The site on this carrier domain-containing protein from Gammaproteobacteria posed a mixed chemical problem. Phenylalanine and leucine side chains, which favor burial, lay among acids and amides, which need hydrogen-bonding partners when they give up water. A nanobody (VHH) had to accommodate both on a surface of helices and loops. All structures and binding outcomes described here were computed, not measured.

Target sequence: MERRRQIKQFVLQNFLFSDKEDAIDDHDSLIRGGIVDSTGIHELILFLEQNYQISVTPEEMTPATFDSIHSVDAFVTRKLLA

Starting nanobody: QVKLEESGGGLVQAGRSLRLSCAASEHTDSIVRMGWFRQAPGKERESVAVITIGSGSTSYADSVKGRFTISRDNAKKTLYLQMNSLKPEDTAVYYCAAKISDIYAPPSWGQGTQVTVSS

The predicted pose of the binder on its target:
Amino acid sequence: MERRRQIKQFVLQNFLFSDKEDAIDDHDSLIRGGIVDSTGIHELILFLEQNYQISVTPEEMTPATFDSIHSVDAFVTRKLLA
Amino acid sequence: QVKLEESGGGLVQAGRSLRLSCAASEHTDSIVRMGWFRQAPGKERESVAVITIGSGSTSYADSVKGRFTISRDNAKKTLYLQMNSLKPEDTAVYYCAAKISDIYAPPSWGQGTQVTVSS
């Protein structure tokens, strides 16, 4: 669960300007909630690529993949197991 | 490392308007997101409005939609908050914040400016 916490902290600091873990739920929609826009998705992807040494393809860049902290963590898990 | 300086706060009667300014300096070309936040006595700091630099995309707290407008002057590197139809509930210290493109850097914060709305 260390990875999910790191992803959550990135989202909190960069998009919500917060250090309070209860400011967002891991299943809350980042896109429908207005927390992350298209520029923010690219920032998140850069963080994931650099921090976890993965590559995100254009086909993987779908709203469903990055719509929650839980979904992002699941995506990174799949990339690391591949 | 972004230095932020808020101004424009003060005492104002309910129903009137006020415009806050936030001057940004140092590393201003790397700023990707800026926002206004406020903290009333005895309450937690809350988001008021955020703007993404470049796209100009904005978001607002429900309590201020239709009354407050966030904007940025690109030439002056200055963030504004136009606050119309002010209510006593808007009384708070208002903070400017900025996030730069370095994904590991935390947001920078200003010192805050007091806004007091009298009935």

Numbering is sequential along each chain and follows no antibody scheme. In the starting complex, binder residues R33, F37, V50, A97, K99, P107 and W109 surrounded target F17. Binder R33 also formed a salt bridge with target E43, T52 hydrogen-bonded to target D37, and I103 lay against target F10 and F47. Every swap was made in the binder, and each variant was built from and compared with the incumbent, the best design up to that point.

Per the model, R33->L, V50->I and P107->R together probably impaired recognition of the target severely. No reliable placement of the binder emerged. All three original residues had touched target F17, and leucine could replace neither the salt bridge from R33 to target E43 nor its hydrogen bond to the target N14 backbone. Those losses were plausible causes, although the swaps could not be judged separately.

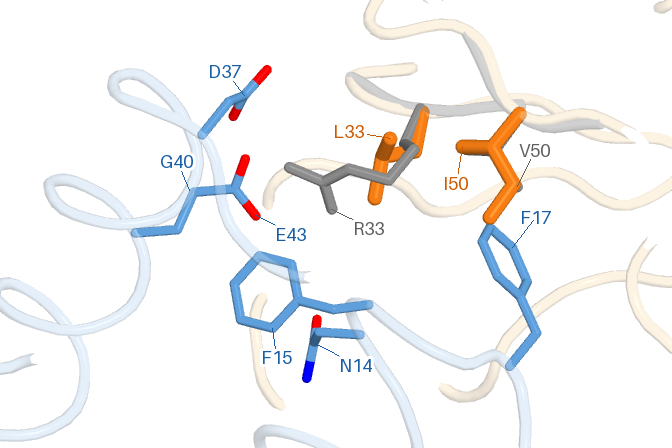
R33->L and V50->I, laid onto the earlier pose near target N14, F17 and E43, with old side chains gray, new ones orange and target residues blue. The close-ups each come from a single predicted structure, whose polar contacts are dashed; the discussion ignores those that don't recur across predictions.

Predicted binding with S59->N, I100->T and I103->L improved. In CDR3, L103 kept the contacts with target F10 and F47 and also reached E43 and L46, suggesting that branching farther from the backbone suited this largely hydrophobic patch. Binder N59 newly grazed target G33, G34 and I35, whereas position 100 made no lasting contact before or after. All three swaps passed into the new incumbent.

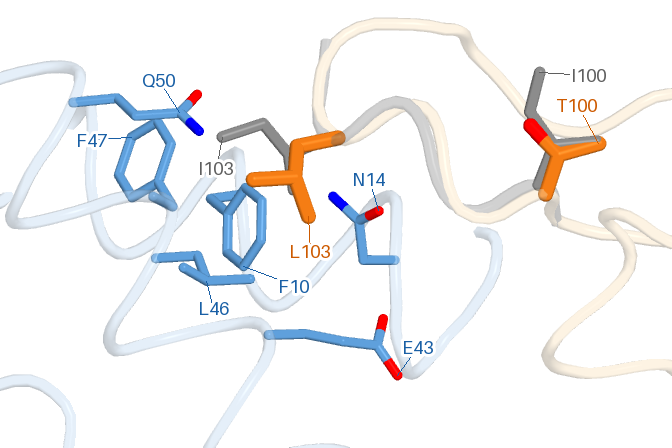
I103->L and I100->T, with target F10, E43, L46 and F47.

Following A105->G, the modelled complex was about equally stable. Alanine had only brushed target Q13, whereas glycine formed a backbone hydrogen bond to it, and the backbone of binder L103 gained one to target N14. Glycine's greater flexibility may have offset these bonds. The incumbent kept A105.

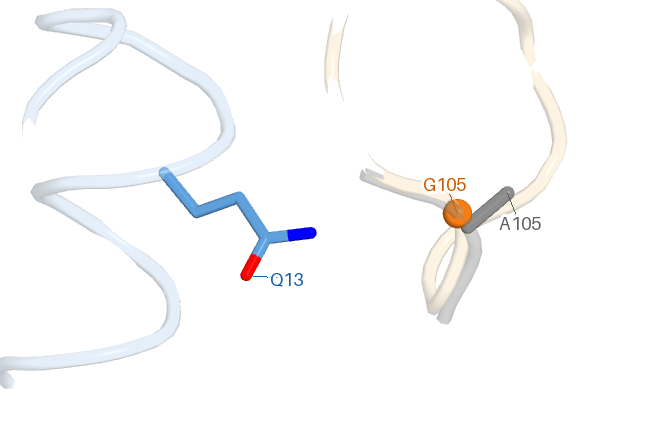
A105->G beside target Q13.

Due to R33->M, T52->H and A105->L, the predicted interaction was undermined. The binder adopted a different pose. M33 lay against target T57, P58 and M61 in place of the F17 region, H52 exchanged target D37 and T39 for H42, L46 and E49, and L105 had no consistent partner. The new contacts apparently did not compensate for the original arrangement, and the variant was dropped.

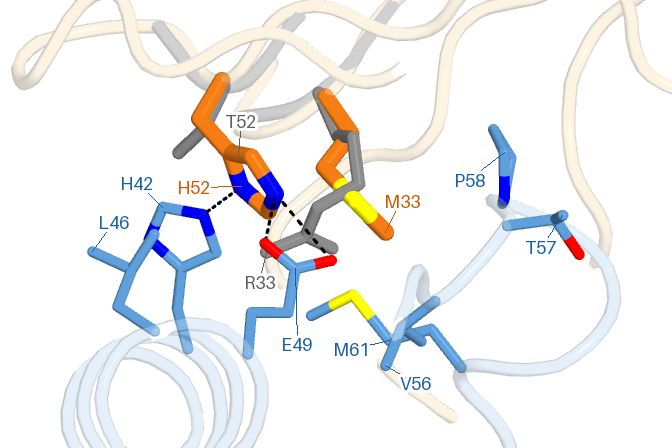
R33->M and T52->H, with the old binder laid onto the new pose near target H42, E49, T57 and M61.

For the variant carrying S57->E, L103->P and Y104->N, modelled binding probably deteriorated. Binder S57 had rested against target D37, so glutamate brought like charges together. P103 retained target F10 and F47 and made a backbone hydrogen bond to N14, but lost E43 and L46. N104 scarcely reached target F47, which tyrosine had covered. Repulsion and thinner packing could both have contributed.

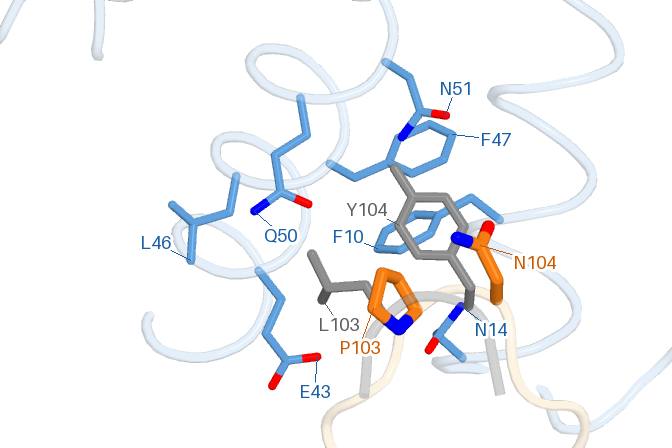
L103->P and Y104->N, with target F10, E43, L46 and F47.

Per the model, T52->R alone probably impaired recognition greatly, leaving no dependable pose. Threonine in CDR2 had fitted against target D37 and T39 while hydrogen-bonding to D37. Arginine offered a complementary charge, but was presumably too long for a space that a short hydroxyl-bearing side chain already filled.

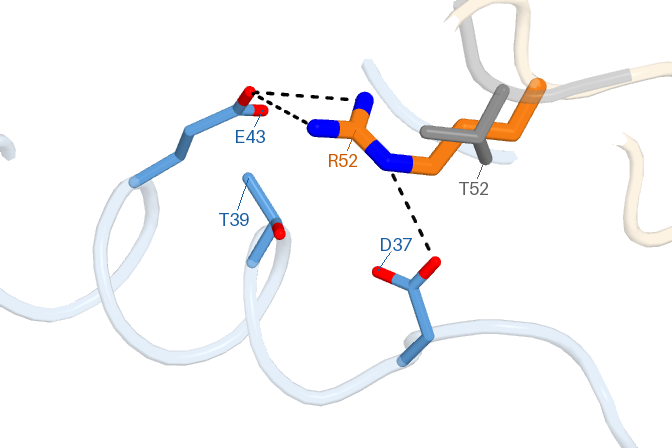
T52->R, with target D37, T39 and E43.

Computed binding with A98->S worsened. Both side chains at this CDR3 position made only glancing contact with target F17, so the direct contacts did not explain the result. Elsewhere, binder T52 lost its packing against target D37, and L103 against target E43, which hinted at a small shift in how the loops were seated.

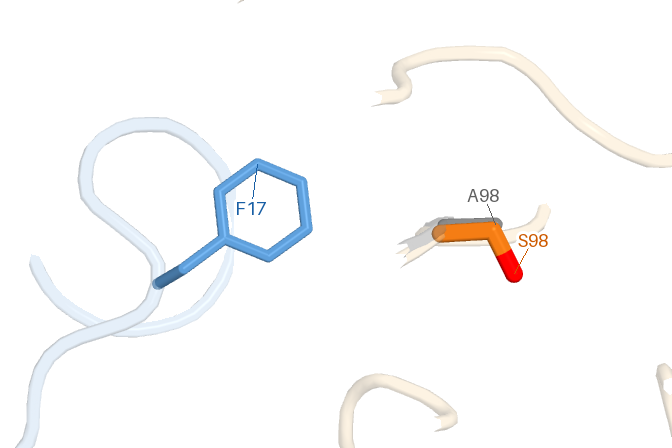
A98->S beside target F17.

Following S55->Q, L103->R and Y104->E, the complex was predicted to be far less stable, and its geometry was uncertain. Binder S55 had hydrogen-bonded to target D37, while L103 and Y104 had covered the patch around target F47. Burying charged groups against that aromatic surface was likely costly, though their share of the loss was not isolated.

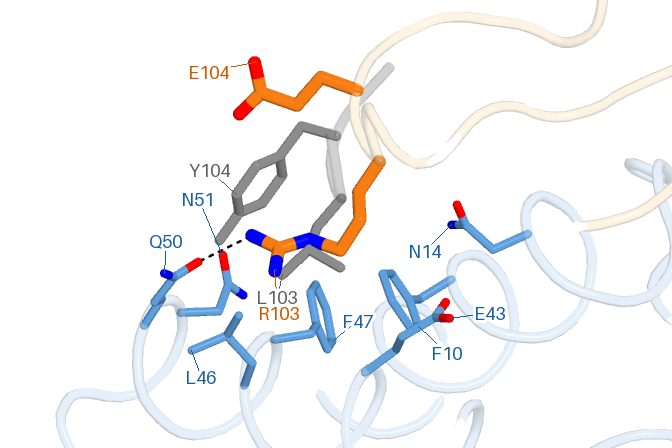
L103->R and Y104->E, with target F10, L46, F47 and N51.

Due to R33->W, the modelled interaction was severely undermined, and no trustworthy pose remained. Arginine in CDR1 had combined packing against target F15 and F17 with a hydrogen bond to the N14 backbone and a salt bridge to E43. Tryptophan supplied aromatic surface but neither the charge nor the flexible reach, which this single swap suggested were important.

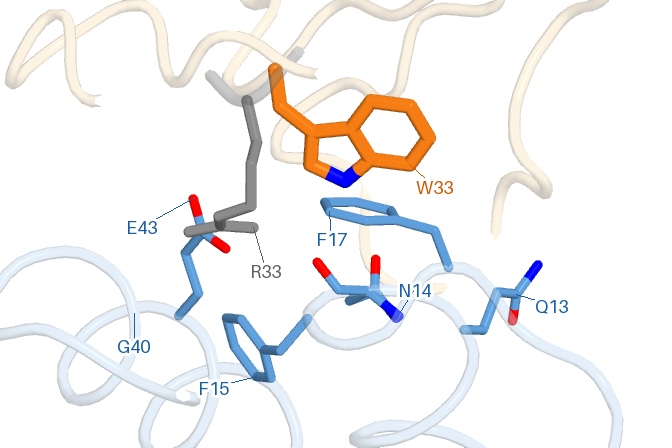
R33->W, with target N14, F15, F17 and E43.

For the S55->P variant, predicted binding probably improved. The CDR2 serine gave up its hydrogen bond to target D37, and proline only skimmed D37 and T39, while the backbone of binder L103 gained a hydrogen bond to target N14. The local contacts did not account for the gain, although proline may have restrained the loop usefully. This variant became the incumbent.

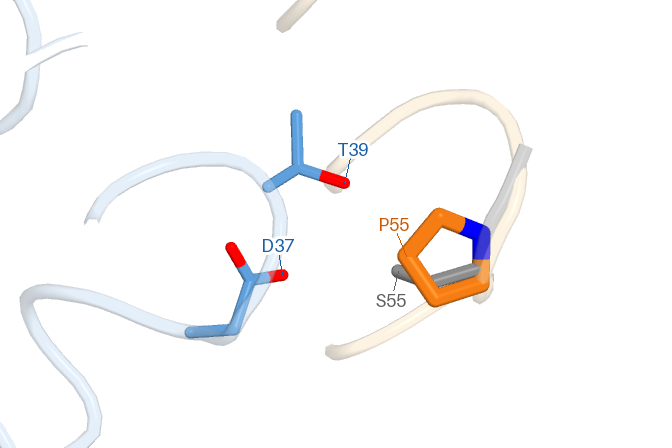
S55->P, with target D37 and T39.

Per the model, N59->S, L103->I and A105->S probably impaired recognition. In the incumbent, N59 had hydrogen-bonded to the backbone of target G33 and G34, but the shorter serine merely grazed G34. I103 lost contact with target E43, whereas S105 preserved the backbone hydrogen bond that A105 by then made to target Q13. The contacts thus pointed toward positions 59 and 103.

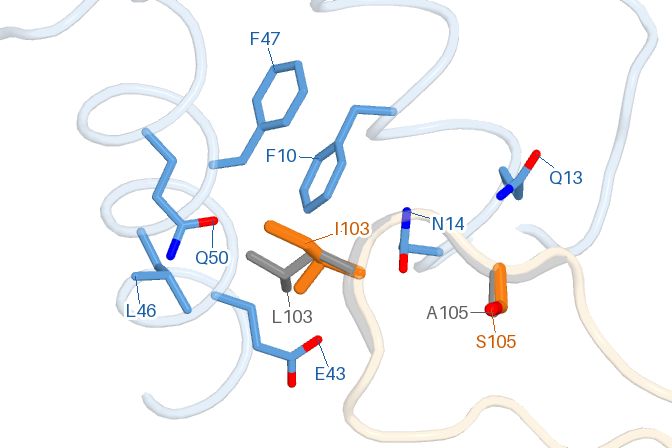
L103->I and A105->S, with target F10, Q13, E43 and F47.

Binding with L103->V was predicted to worsen. Valine kept the backbone hydrogen bond to target N14 and the contact with F10, but no longer reached E43, L46 or F47. This isolated swap indicated that hydrophobicity alone was insufficient, and that the side chain needed the length to span the patch.

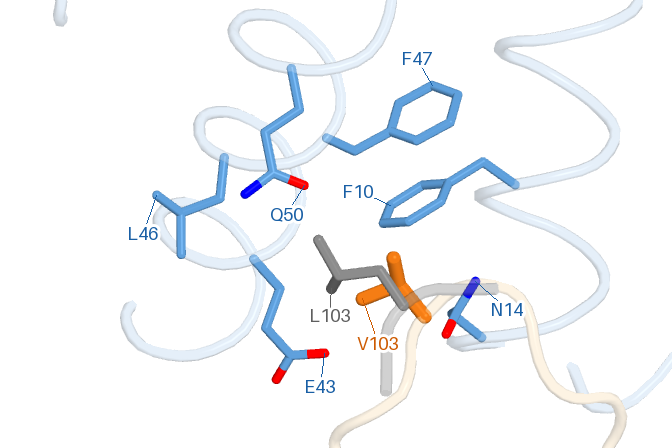
L103->V, with target F10, N14, E43, L46 and F47.

Following T52->N, S57->L and Y104->D, the computed complex was much less stable, and the binder could not be placed with confidence. Binder T52 and S57 had both hydrogen-bonded to target D37, and Y104 had lain against target F47. The swaps removed hydroxyls from around an acid and substituted an acid for an aromatic ring, either of which could have been damaging.

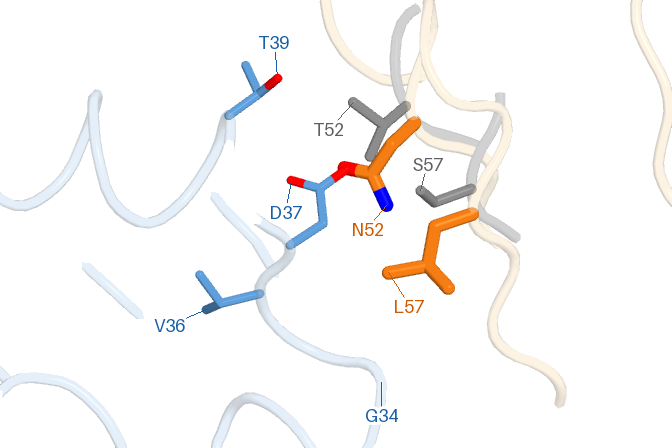
S57->L and T52->N, with target G34, V36, D37 and T39.

Due to P55->S, N59->S and L103->I, the predicted interaction was strongly undermined. Each swap restored a starting residue. S55 only brushed target D37, S59 lost the hydrogen bonds to target G33 and G34, and I103 lost target E43 and L46. The decline exceeded that of the earlier variant sharing the latter two swaps, consistent with P55 helping in this context, although position 105 also differed.

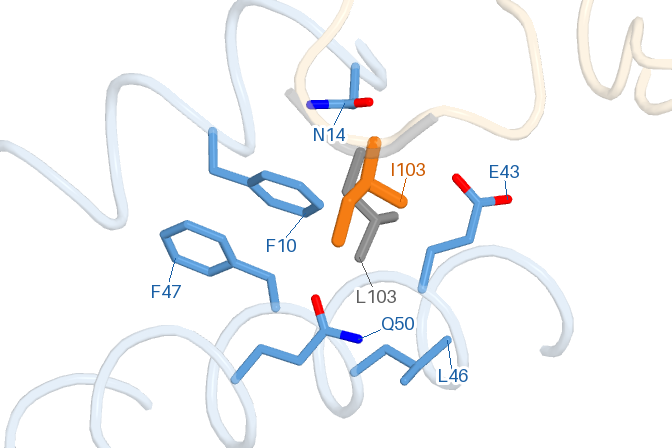
L103->I, with target F10, E43, L46 and F47.

For the variant combining N59->F, K99->S and Y104->F, modelled binding probably deteriorated sharply, with no reliable pose. Phenylalanine lacked the amide with which N59 could engage the target backbone, and serine was probably too short to replace K99 against target N14 and F17. F104 retained a ring like the one that had met target F47, making it the most conservative of these unseparated swaps.

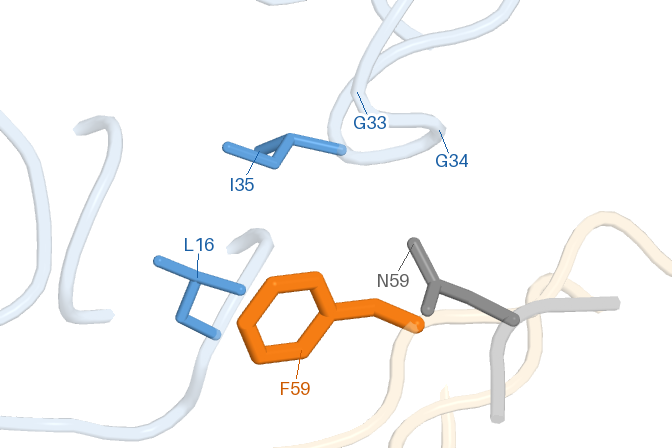
N59->F, with target L16, G33, G34 and I35.

Per the model, P55->K, L103->G and P107->R probably impaired recognition profoundly. The new contacts could not be established. Glycine removed the side chain that had spanned target F10, E43, L46 and F47. Long cationic residues also replaced both prolines, one near target D37 and the other against Q13 and F17, plausibly sacrificing loop rigidity as well as packing.

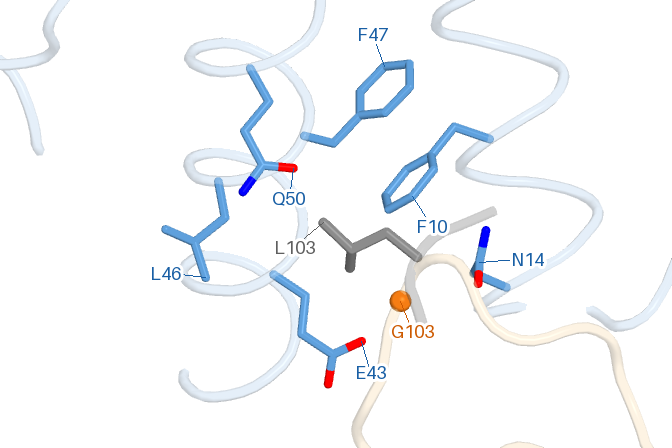
L103->G, with target F10, E43, L46 and F47.

Predicted binding with P107->K alone worsened drastically, again without a credible pose. The compact proline ring had rested against target Q13 and F17 while restricting the CDR3 backbone. A flexible, charged lysine probably served neither purpose, an interpretation that also fitted both variants with arginine here.

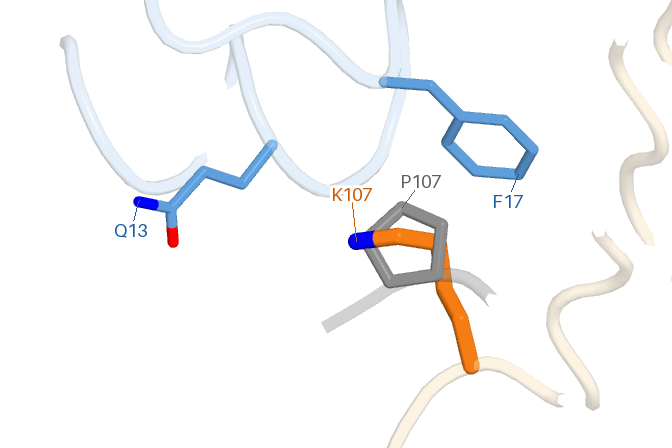
P107->K, with target Q13 and F17.

Following I53->L, G54->P and P55->S, the modelled complex was more stable. The CDR2 proline in effect moved back one position, where it packed against target T39, a contact that glycine had not made. S55 regained its hydrogen bond to target D37 as binder T52 lost its own, and position 53 still had no persistent partner. The arrangement may have combined a restrained loop with a well-placed hydroxyl, and all three swaps entered the incumbent.

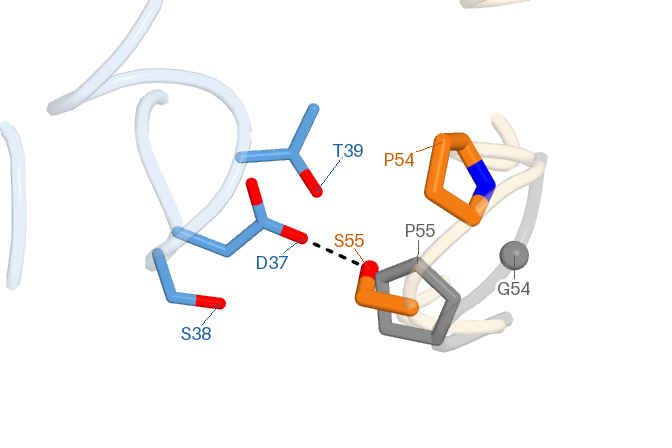
P55->S and G54->P, with target D37, S38 and T39.

Due to A98->P, Y104->R and P106->R, the computed interaction was heavily undermined, and no pose was well supported. Binder Y104 had packed against target F47 and hydrogen-bonded to N51, while A98 and P106 had only skimmed target F17 and Q13, respectively. Losing the tyrosine, or reshaping CDR3 by adding one proline and removing another, could have been responsible.

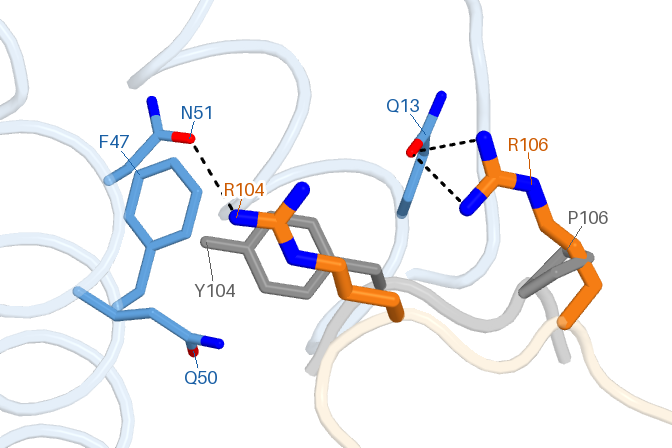
Y104->R and P106->R, with target Q13, F47 and N51.

The best design overall carried I53->L, G54->P, S59->N, I100->T and I103->L, with position 55 returned to serine. Its predicted binding was far better than that of the starting nanobody, and its interface was modelled with confidence.

Final nanobody: QVKLEESGGGLVQAGRSLRLSCAASEHTDSIVRMGWFRQAPGKERESVAVITLPSGSTNYADSVKGRFTISRDNAKKTLYLQMNSLKPEDTAVYYCAAKTSDLYAPPSWGQGTQVTVSS

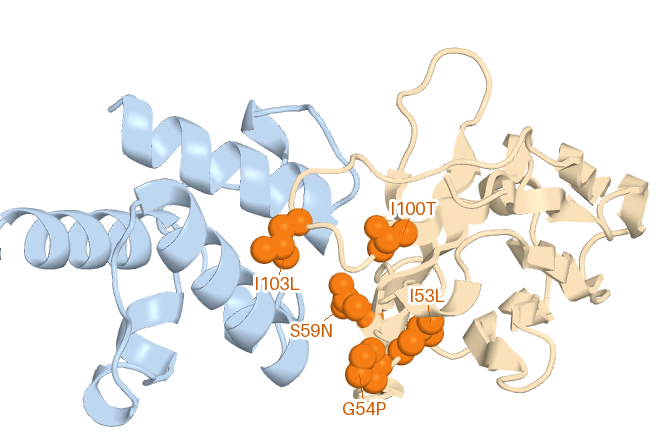
The whole final complex, with the target pale blue, the binder pale orange and side chains that differ from the start as orange spheres.

Taken together, the predictions favored a binder that enclosed target F17 with R33, F37, A97, K99, P107 and W109. Within that group, single swaps supported arginine at 33, which paired nonpolar packing with polar bonds to target N14 and E43, and a compact proline at 107. The patch around target F10 and F47 was best served by leucine at binder position 103, accompanied by Y104, which offered a ring to target F47 and a hydrogen bond to N51. Around target D37 and T39, the preferred CDR2 presented small hydroxyl-bearing side chains at 52, 55 and 57, with proline at 54. Binder N59 accompanied a gain, but was never tested alone and was not among the final contacts.

The predictions disfavored hydrophobic replacements for binder R33, larger residues at 52, serine at 98, shorter side chains at 103 and long cationic ones at 107. On the less direct evidence of combined swaps, they also argued against an acid facing target D37 and against charged residues at binder positions 103 and 104.